# Designing a minibinder for an M15 family peptidase

The target is an M15 family peptidase from Pseudomonadota, possibly just one domain of it.

Target sequence: MTWRQIVDRSEGHIARLAPGFKERVAKWYQELTAKRIPVLIYCSVRTPKEQDELYAQGRSKKGMKVTNAKGTPVAQSFHCYGRAVDAVPCANTAVGGYTPSWDDEKTYQLMRNCAEKYDLRWLSFETPHFEDATFKDWRALAGVATSAPQAEKPTTAARKVGIRKP

Starting binder: QFESSDEAFDYAFDMLARTAFSGDPEFARGYAEELLERLRPYLSEEDIEDLRESHEAALEAAERR

Structure prediction before any mutation:
Amino acid sequence: MTWRQIVDRSEGHIARLAPGFKERVAKWYQELTAKRIPVLIYCSVRTPKEQDELYAQGRSKKGMKVTNAKGTPVAQSFHCYGRAVDAVPCANTAVGGYTPSWDDEKTYQLMRNCAEKYDLRWLSFETPHFEDATFKDWRALAGVATSAPQAEKPTTAARKVGIRKP
Amino acid sequence: QFESSDEAFDYAFDMLARTAFSGDPEFARGYAEELLERLRPYLSEEDIEDLRESHEAALEAAERR
Repeated sequence: MTWRQIVDRSEGHIARLAPGFKERVAKWYQELTAKRIPVLIYCSVRTPKEQDELYAQGRSKKGMKVTNAKGTPVAQSFHCYGRAVDAVPCANTAVGGYTPSWDDEKTYQLMRNCAEKYDLRWLSFETPHFEDATFKDWRALAGVATSAPQAEKPTTAARKVGIRKP
Repeated sequence: QFESSDEAFDYAFDMLARTAFSGDPEFARGYAEELLERLRPYLSEEDIEDLRESHEAALEAAERR
């Protein structure tokens, strides 16, 4: 992937996030870009139905267990509320372009240090995961959501190229 | 079913990463082959190559843990 492609995909994910969280993640991502750290955001919003499909893997469906969080009747993942992203730093390759550097612990620590000032929380047991630190857990999100609709995945037509700088 | 190639790419990328770190590299490789074949109608050759490169990087990182 080129760095432009990495940014375009990441900005597409940011655009789908819940209001307030979206703006903080955008500032975090802009700071990483300013530091010349190529980062791919590869997961963001997940519907409760999509979360249940992931939960079913290694249970009622073939595959490996990939999550312990259900989507219904109450979503147990920050992703279902549009308040989480999964991100990976990328490294330049010998043939040009960039590939995910999944074990780059030093760069992940830089990403985490930058994230704290934007009220983003990271998890020691799920290295790529960054979530909205203004909520303690998914139960806090579920309590707010009973008075408001859960986040819905926007169409891919909502992606933007060349998002303005902060 | 996917509404766009970008949606298919994002799904494949996430699933390949998760299975690469599951602790069973032979299952992960078989899973990737089946998934990419199923998603081939939605993906360009460049998308498939990017997904394969990411998957190999994830498998290599997982082996070092």

All structures and outcomes here are computed, not measured in an assay.

## 1. D24E

Following D24E, how does the binder compare with the starting design? It is predicted to bind comparably. The longer side chain reaches from a binder loop to rest against the target's M64, which aspartate only grazes. That brings no clear benefit, so the start remains the running best.

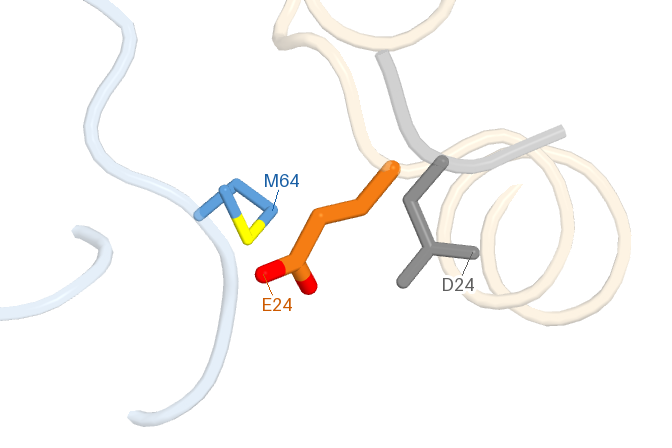
D24E beside the target's M64, with the old side chain gray, the new one orange and target residues blue. Each close-up shows one of several predicted models, with close polar atoms joined by dashes; the text goes by what most predictions agree on, which may be fewer bonds.

## 2. T19V+S54F+R64Q

Where does T19V+S54F+R64Q stand relative to the running best? Behind it in predicted binding, so it is dropped. In helix 3, F54 keeps serine's contact with the target's P100 and adds M1, but loses a backbone hydrogen bond to W102. Q64 gives up a salt bridge to the target's D103, while V19 stays peripheral. The binder shifts, perhaps to accommodate the ring, though no substitution can be singled out.

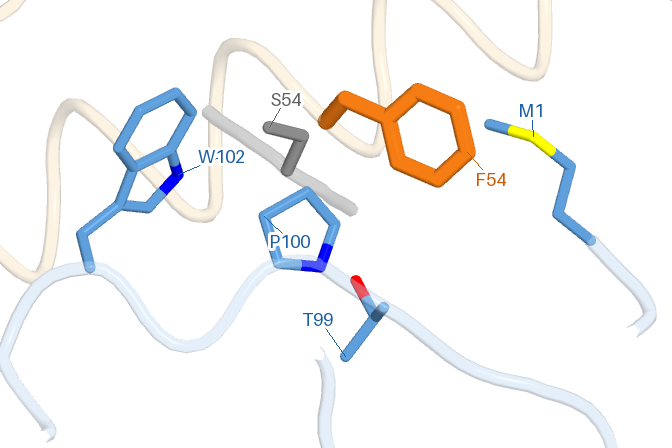
S54F with the target's M1, T99, P100 and W102.

## 3. F9L

Would F9L tighten or loosen the grip on the target? Loosen it, the model predicts, so F9 stays. Leucine still lies against the target's R9 from helix 1. However, the binder's F13 loses the target's P100 and W102, and its R18 loses a salt bridge to D86. An aromatic ring at position 9 may help seat the whole helix.

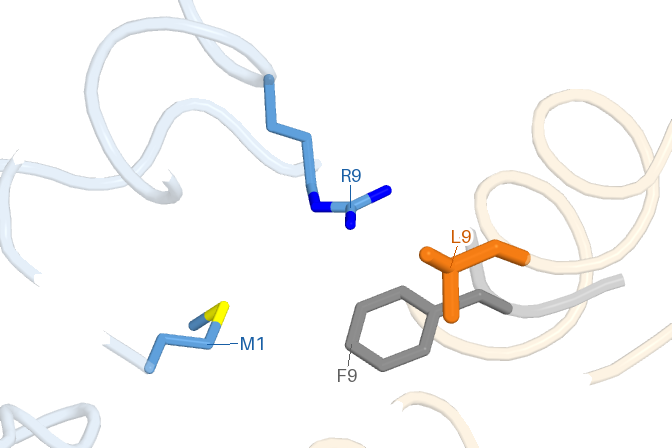
F9L with the target's M1 and R9.

## 4. D6S+F27L+D47R

Is binding gained or reduced with D6S+F27L+D47R? Predicted binding is reduced, and the design is discarded. The binder's D6 and D47 both form salt bridges with the target's R9. Serine removes one, and arginine replaces the other with a like charge. In helix 2, L27 keeps the target's M64 but loses G63. Electrostatics is a plausible cause, though not an isolated one.

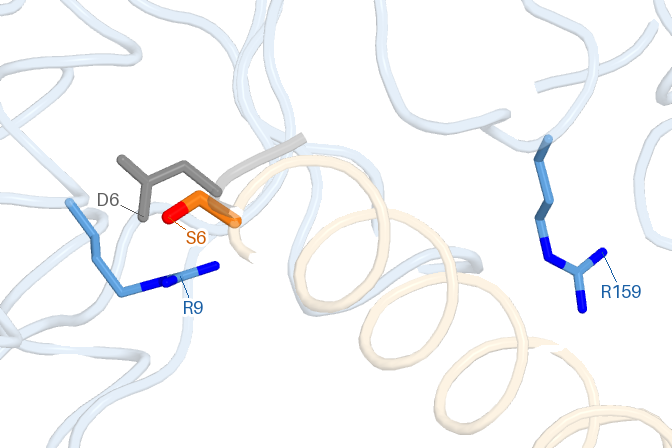
D6S with the target's R9 and R159.

## 5. F9Y+F27Y+A61S

Is the binder improved by F9Y+F27Y+A61S? It appears not: predicted binding is about the same, and the running best stands. Both tyrosines preserve the original ring contacts, and Y9 also reaches the target's M1. In helix 3, S61 only brushes the target's W102 and D103, where alanine sits snugly. Together, these conservative substitutions seem tolerated.

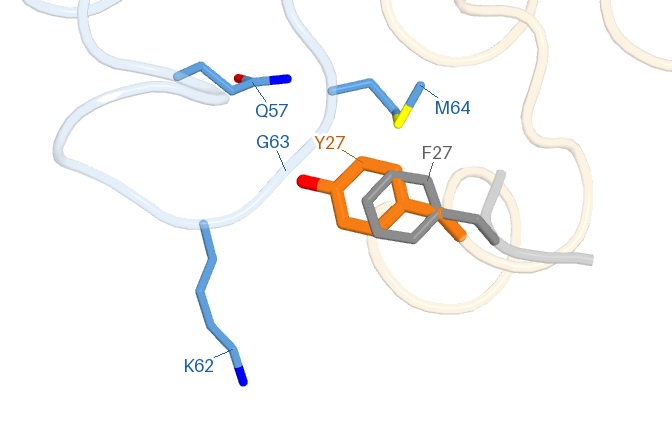
F27Y with the target's Q57, K62, G63 and M64.

## 6. F9Y+F13L+R64K

How does the binder compare following F9Y+F13L+R64K? It is predicted to bind far worse and is rejected. The model cannot place it reliably, so only the old contacts offer clues. F13, in helix 1, normally fills a hydrophobic patch formed by the target's L40, Y42, P100 and W102. Since F9Y is tolerated in design 5 and R64K retains its charge, losing that ring is the likeliest cause.

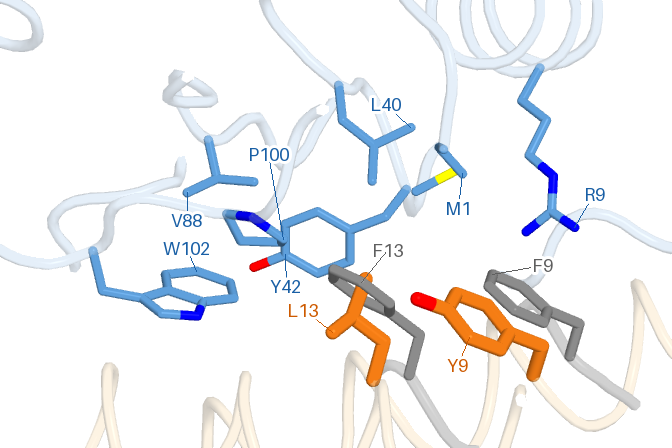
F13L and F9Y with target residues including R9, L40, Y42, P100 and W102.

## 7. R18M

Where does R18M stand against the running best? Level in predicted binding, so R18 stays. This helix 1 arginine pairs with the target's D86 and hydrogen-bonds to the V66 backbone, but also sits near the positive R46. Methionine sheds both attraction and repulsion while nestling against the target's L54 and V66. These effects may cancel.

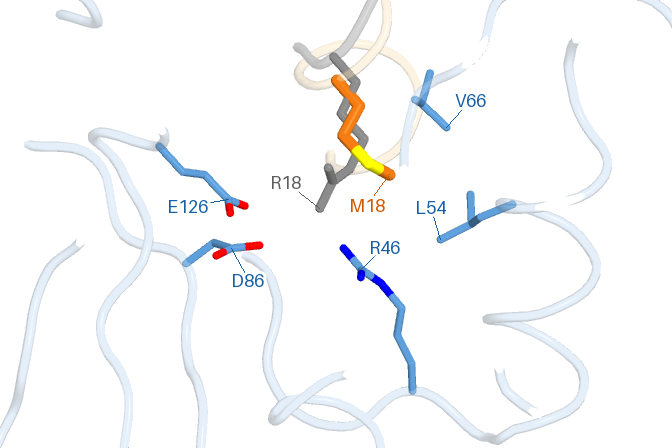
R18M with the target's R46, L54, V66, D86 and E126.

## 8. A61L

Would A61L tighten or loosen the grip? The prediction is a much looser grip, so A61 is kept. Alanine lies directly against the target's W102 and D103, and with leucine no trustworthy bound arrangement emerges. Given that serine is tolerated in design 5, there is probably room for only a small side chain.

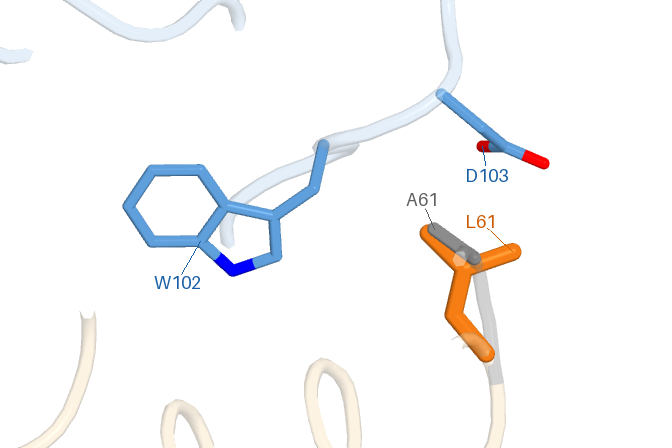
A61L with the target's W102 and D103.

## 9. R64N

Is binding gained or reduced with R64N? Neither, by prediction, and the running best is unchanged. Short, neutral asparagine cannot maintain arginine's salt bridge to the target's D103. That pairing, at the end of helix 3, seems dispensable, which makes position 64 a weaker suspect in designs 2 and 6.

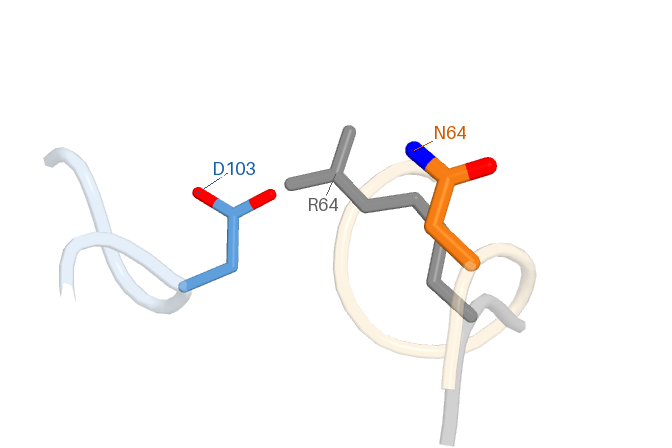
R64N with the target's D103.

## 10. D10E

Is the binder improved by D10E? It appears so: predicted binding improves, making this the running best. In helix 1, aspartate pairs with the target's R9 and hydrogen-bonds to H13. Glutamate still rests on H13 but pairs with R16 instead, and the binder shifts, moving its E7 away from the target's like-charged E50. The extra reach may spread the acids more usefully, as the binder's D6 and D47 already serve R9.

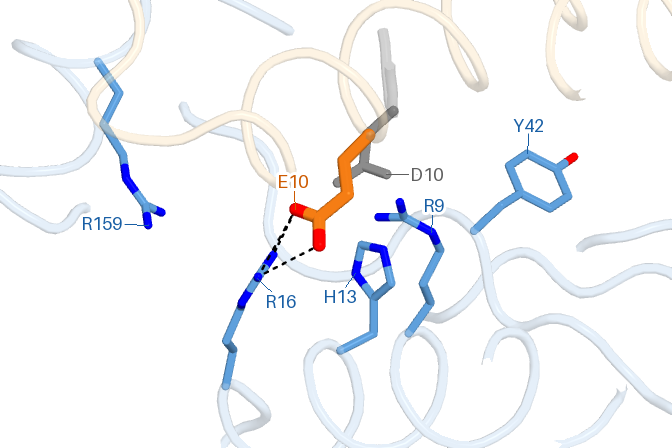
D10E with target residues including R9, H13 and R16.

## 11. E46I

Following E46I, how does the binder compare with the running best? Its predicted binding is comparable, so the substitution is not adopted. Glutamate in helix 3 hydrogen-bonds to the target's Q5, whereas isoleucine finds no lasting partner. That bond apparently matters little.

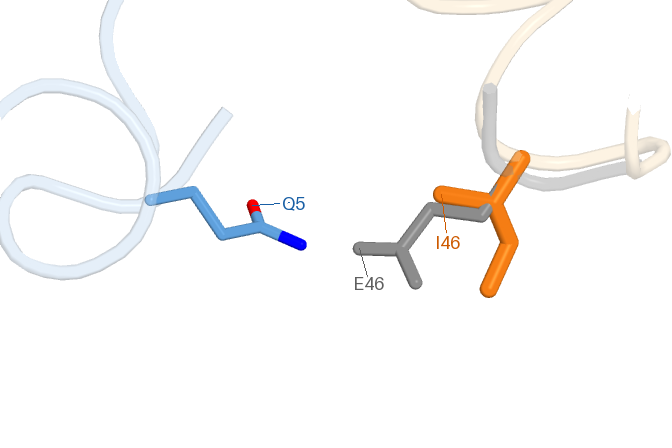
E46I with the target's Q5.

## 12. R18K

Where does R18K stand? Level with the running best in predicted binding, and R18 is retained. Lysine loses the salt bridges arginine now makes to the target's D86 and E126. As the binder shifts, it trades the target's L54 for V66 and stays near R46. Together with R18M, this suggests the salt bridges are optional.

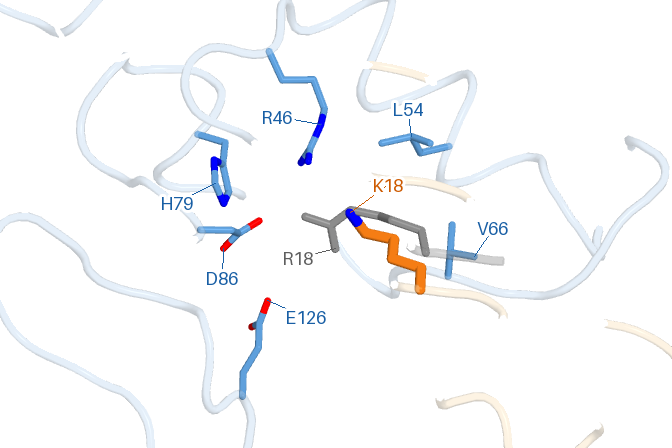
R18K with target residues including R46, V66, D86 and E126.

## 13. A57Y

Would A57Y tighten or loosen the grip? Loosen it greatly, according to the model, so A57 stays. Alanine just skims the target's P100 and W102, while tyrosine lands on T99. Further back along helix 3, the binder's D47 and D50 lose the target's R9 and M1, respectively. The ring probably props the helix away from the surface.

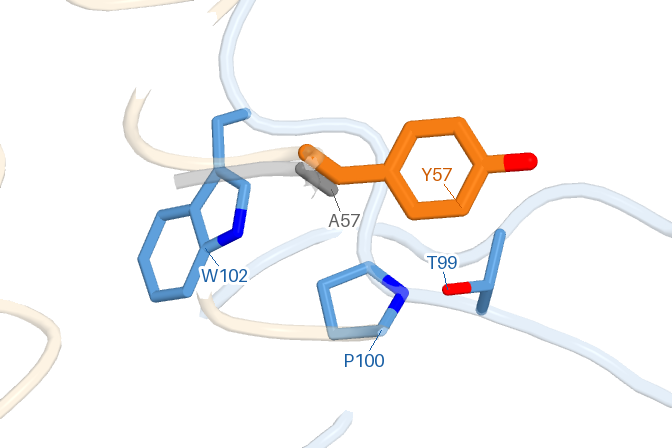
A57Y with the target's T99, P100 and W102.

## 14. Q1M+E10D+Y31F

Is binding gained or reduced with Q1M+E10D+Y31F? Reduced, in the prediction, so the design is set aside. The binder's first residue makes no stable contact either way, and F31 only grazes the target's Q57. D10 abandons the target's R16 and returns to R9 as the binder shifts. This reversal of design 10 probably explains the loss.

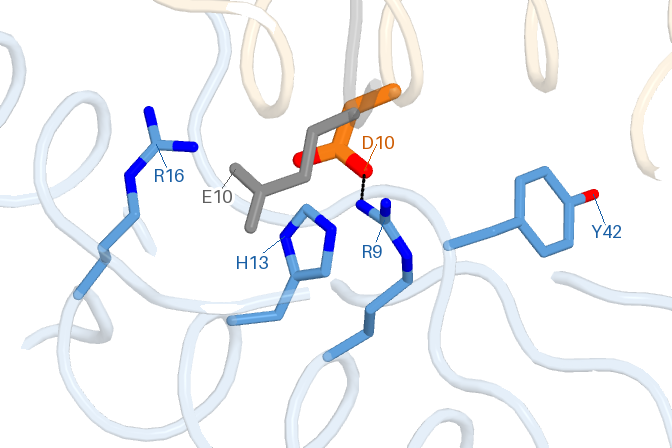
E10D with target residues including R9, H13 and R16.

## 15. F21L

Is the binder improved by F21L? It appears so, and the stronger predicted binding makes it the running best. Late in helix 1, leucine leans on the target's W102 just as phenylalanine does, and the binder's R65 gains a hydrogen bond to the W102 backbone. A smaller hydrophobic group may let the helices settle around the tryptophan, though the contacts do not establish this.

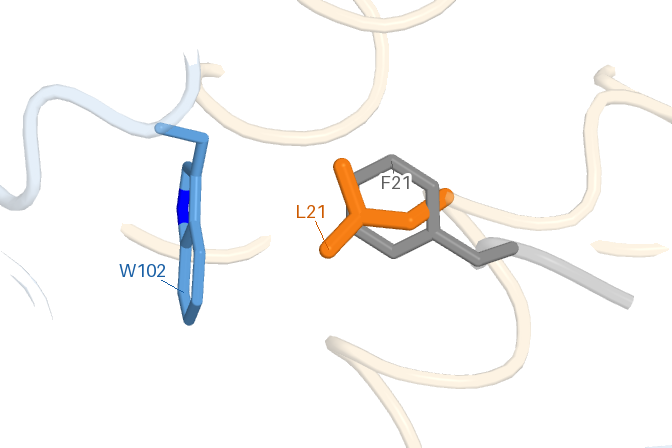
F21L with the target's W102.

## 16. E3Y+F13L+S54I

How does the binder compare following E3Y+F13L+S54I? It is predicted to bind far worse and goes no further. L13 keeps only Y42 of the target's hydrophobic patch. I54 adds contact with the target's W102, and position 3 stays out of the interface. The binder's E10 also loses the target's R16. As in design 6, F13L is the leading suspect, although bulk at position 54 could contribute.

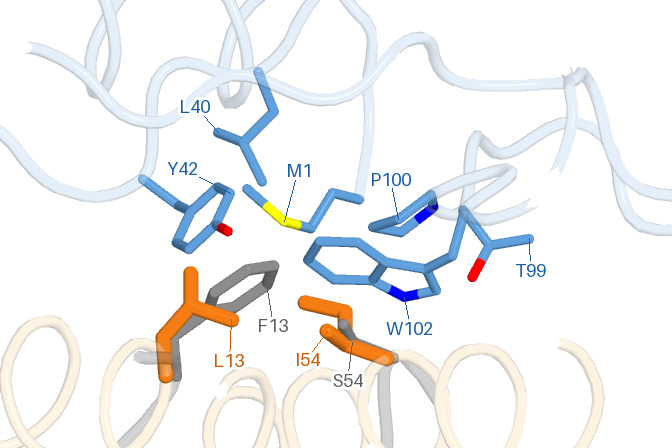
F13L and S54I with target residues including L40, Y42, P100 and W102.

## 17. E46L+S54A+E63R

Where does E46L+S54A+E63R stand? Ahead in predicted binding, so it becomes the running best. L46 gives up the hydrogen bond to the target's Q5, and position 63 has no persistent contact before or after. A54 stays on the target's P100, while the binder's A57 now sits against W102. Alanine is small, nonpolar and helix-friendly, which may suit this close approach, but the three substitutions share the credit.

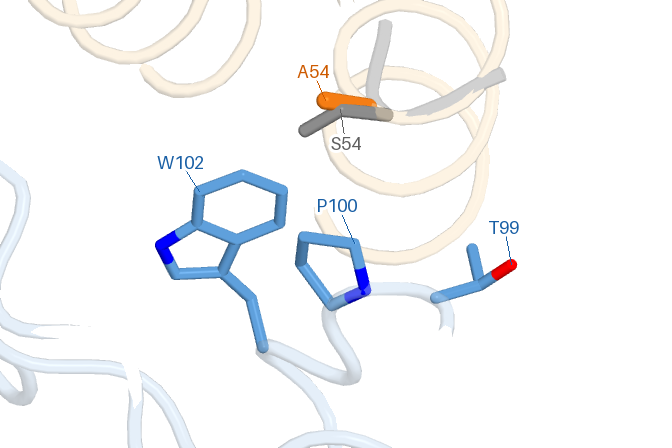
S54A with the target's T99, P100 and W102.

## What the predictions favor

The best design overall is design 17, carrying D10E+F21L+E46L+S54A+E63R. It is predicted to bind far better than the start, with a confidently modelled interface.

Final binder: QFESSDEAFEYAFDMLARTALSGDPEFARGYAEELLERLRPYLSELDIEDLREAHEAALEAARRR

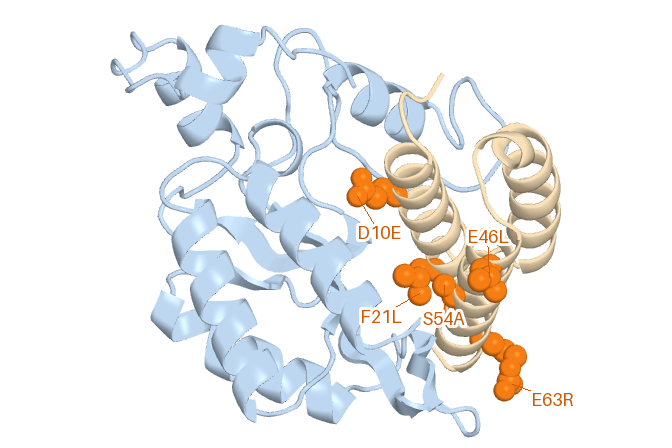
The final complex, with the target pale blue, the binder pale orange and side chains that differ from the start as orange spheres.

The predictions favor a close hydrophobic fit around the target's P100 and W102. On the binder, that means keeping F13 on the patch they form with L40 and Y42, leucine at 21, and small residues at 54, 57 and 61.

They also favor acids facing the target's arginines: D6 and D47 for R9, and the longer E10 for R16. The binder's D14 pairs with the target's R46, though it is never varied. An aromatic ring suits binder position 9, while positions 18, 24, 46 and 64 are more forgiving.

The things to avoid are bulk on the contact face of helix 3, leucine in place of the binder's F9 or F13, and probably positive charge beside the target's R9.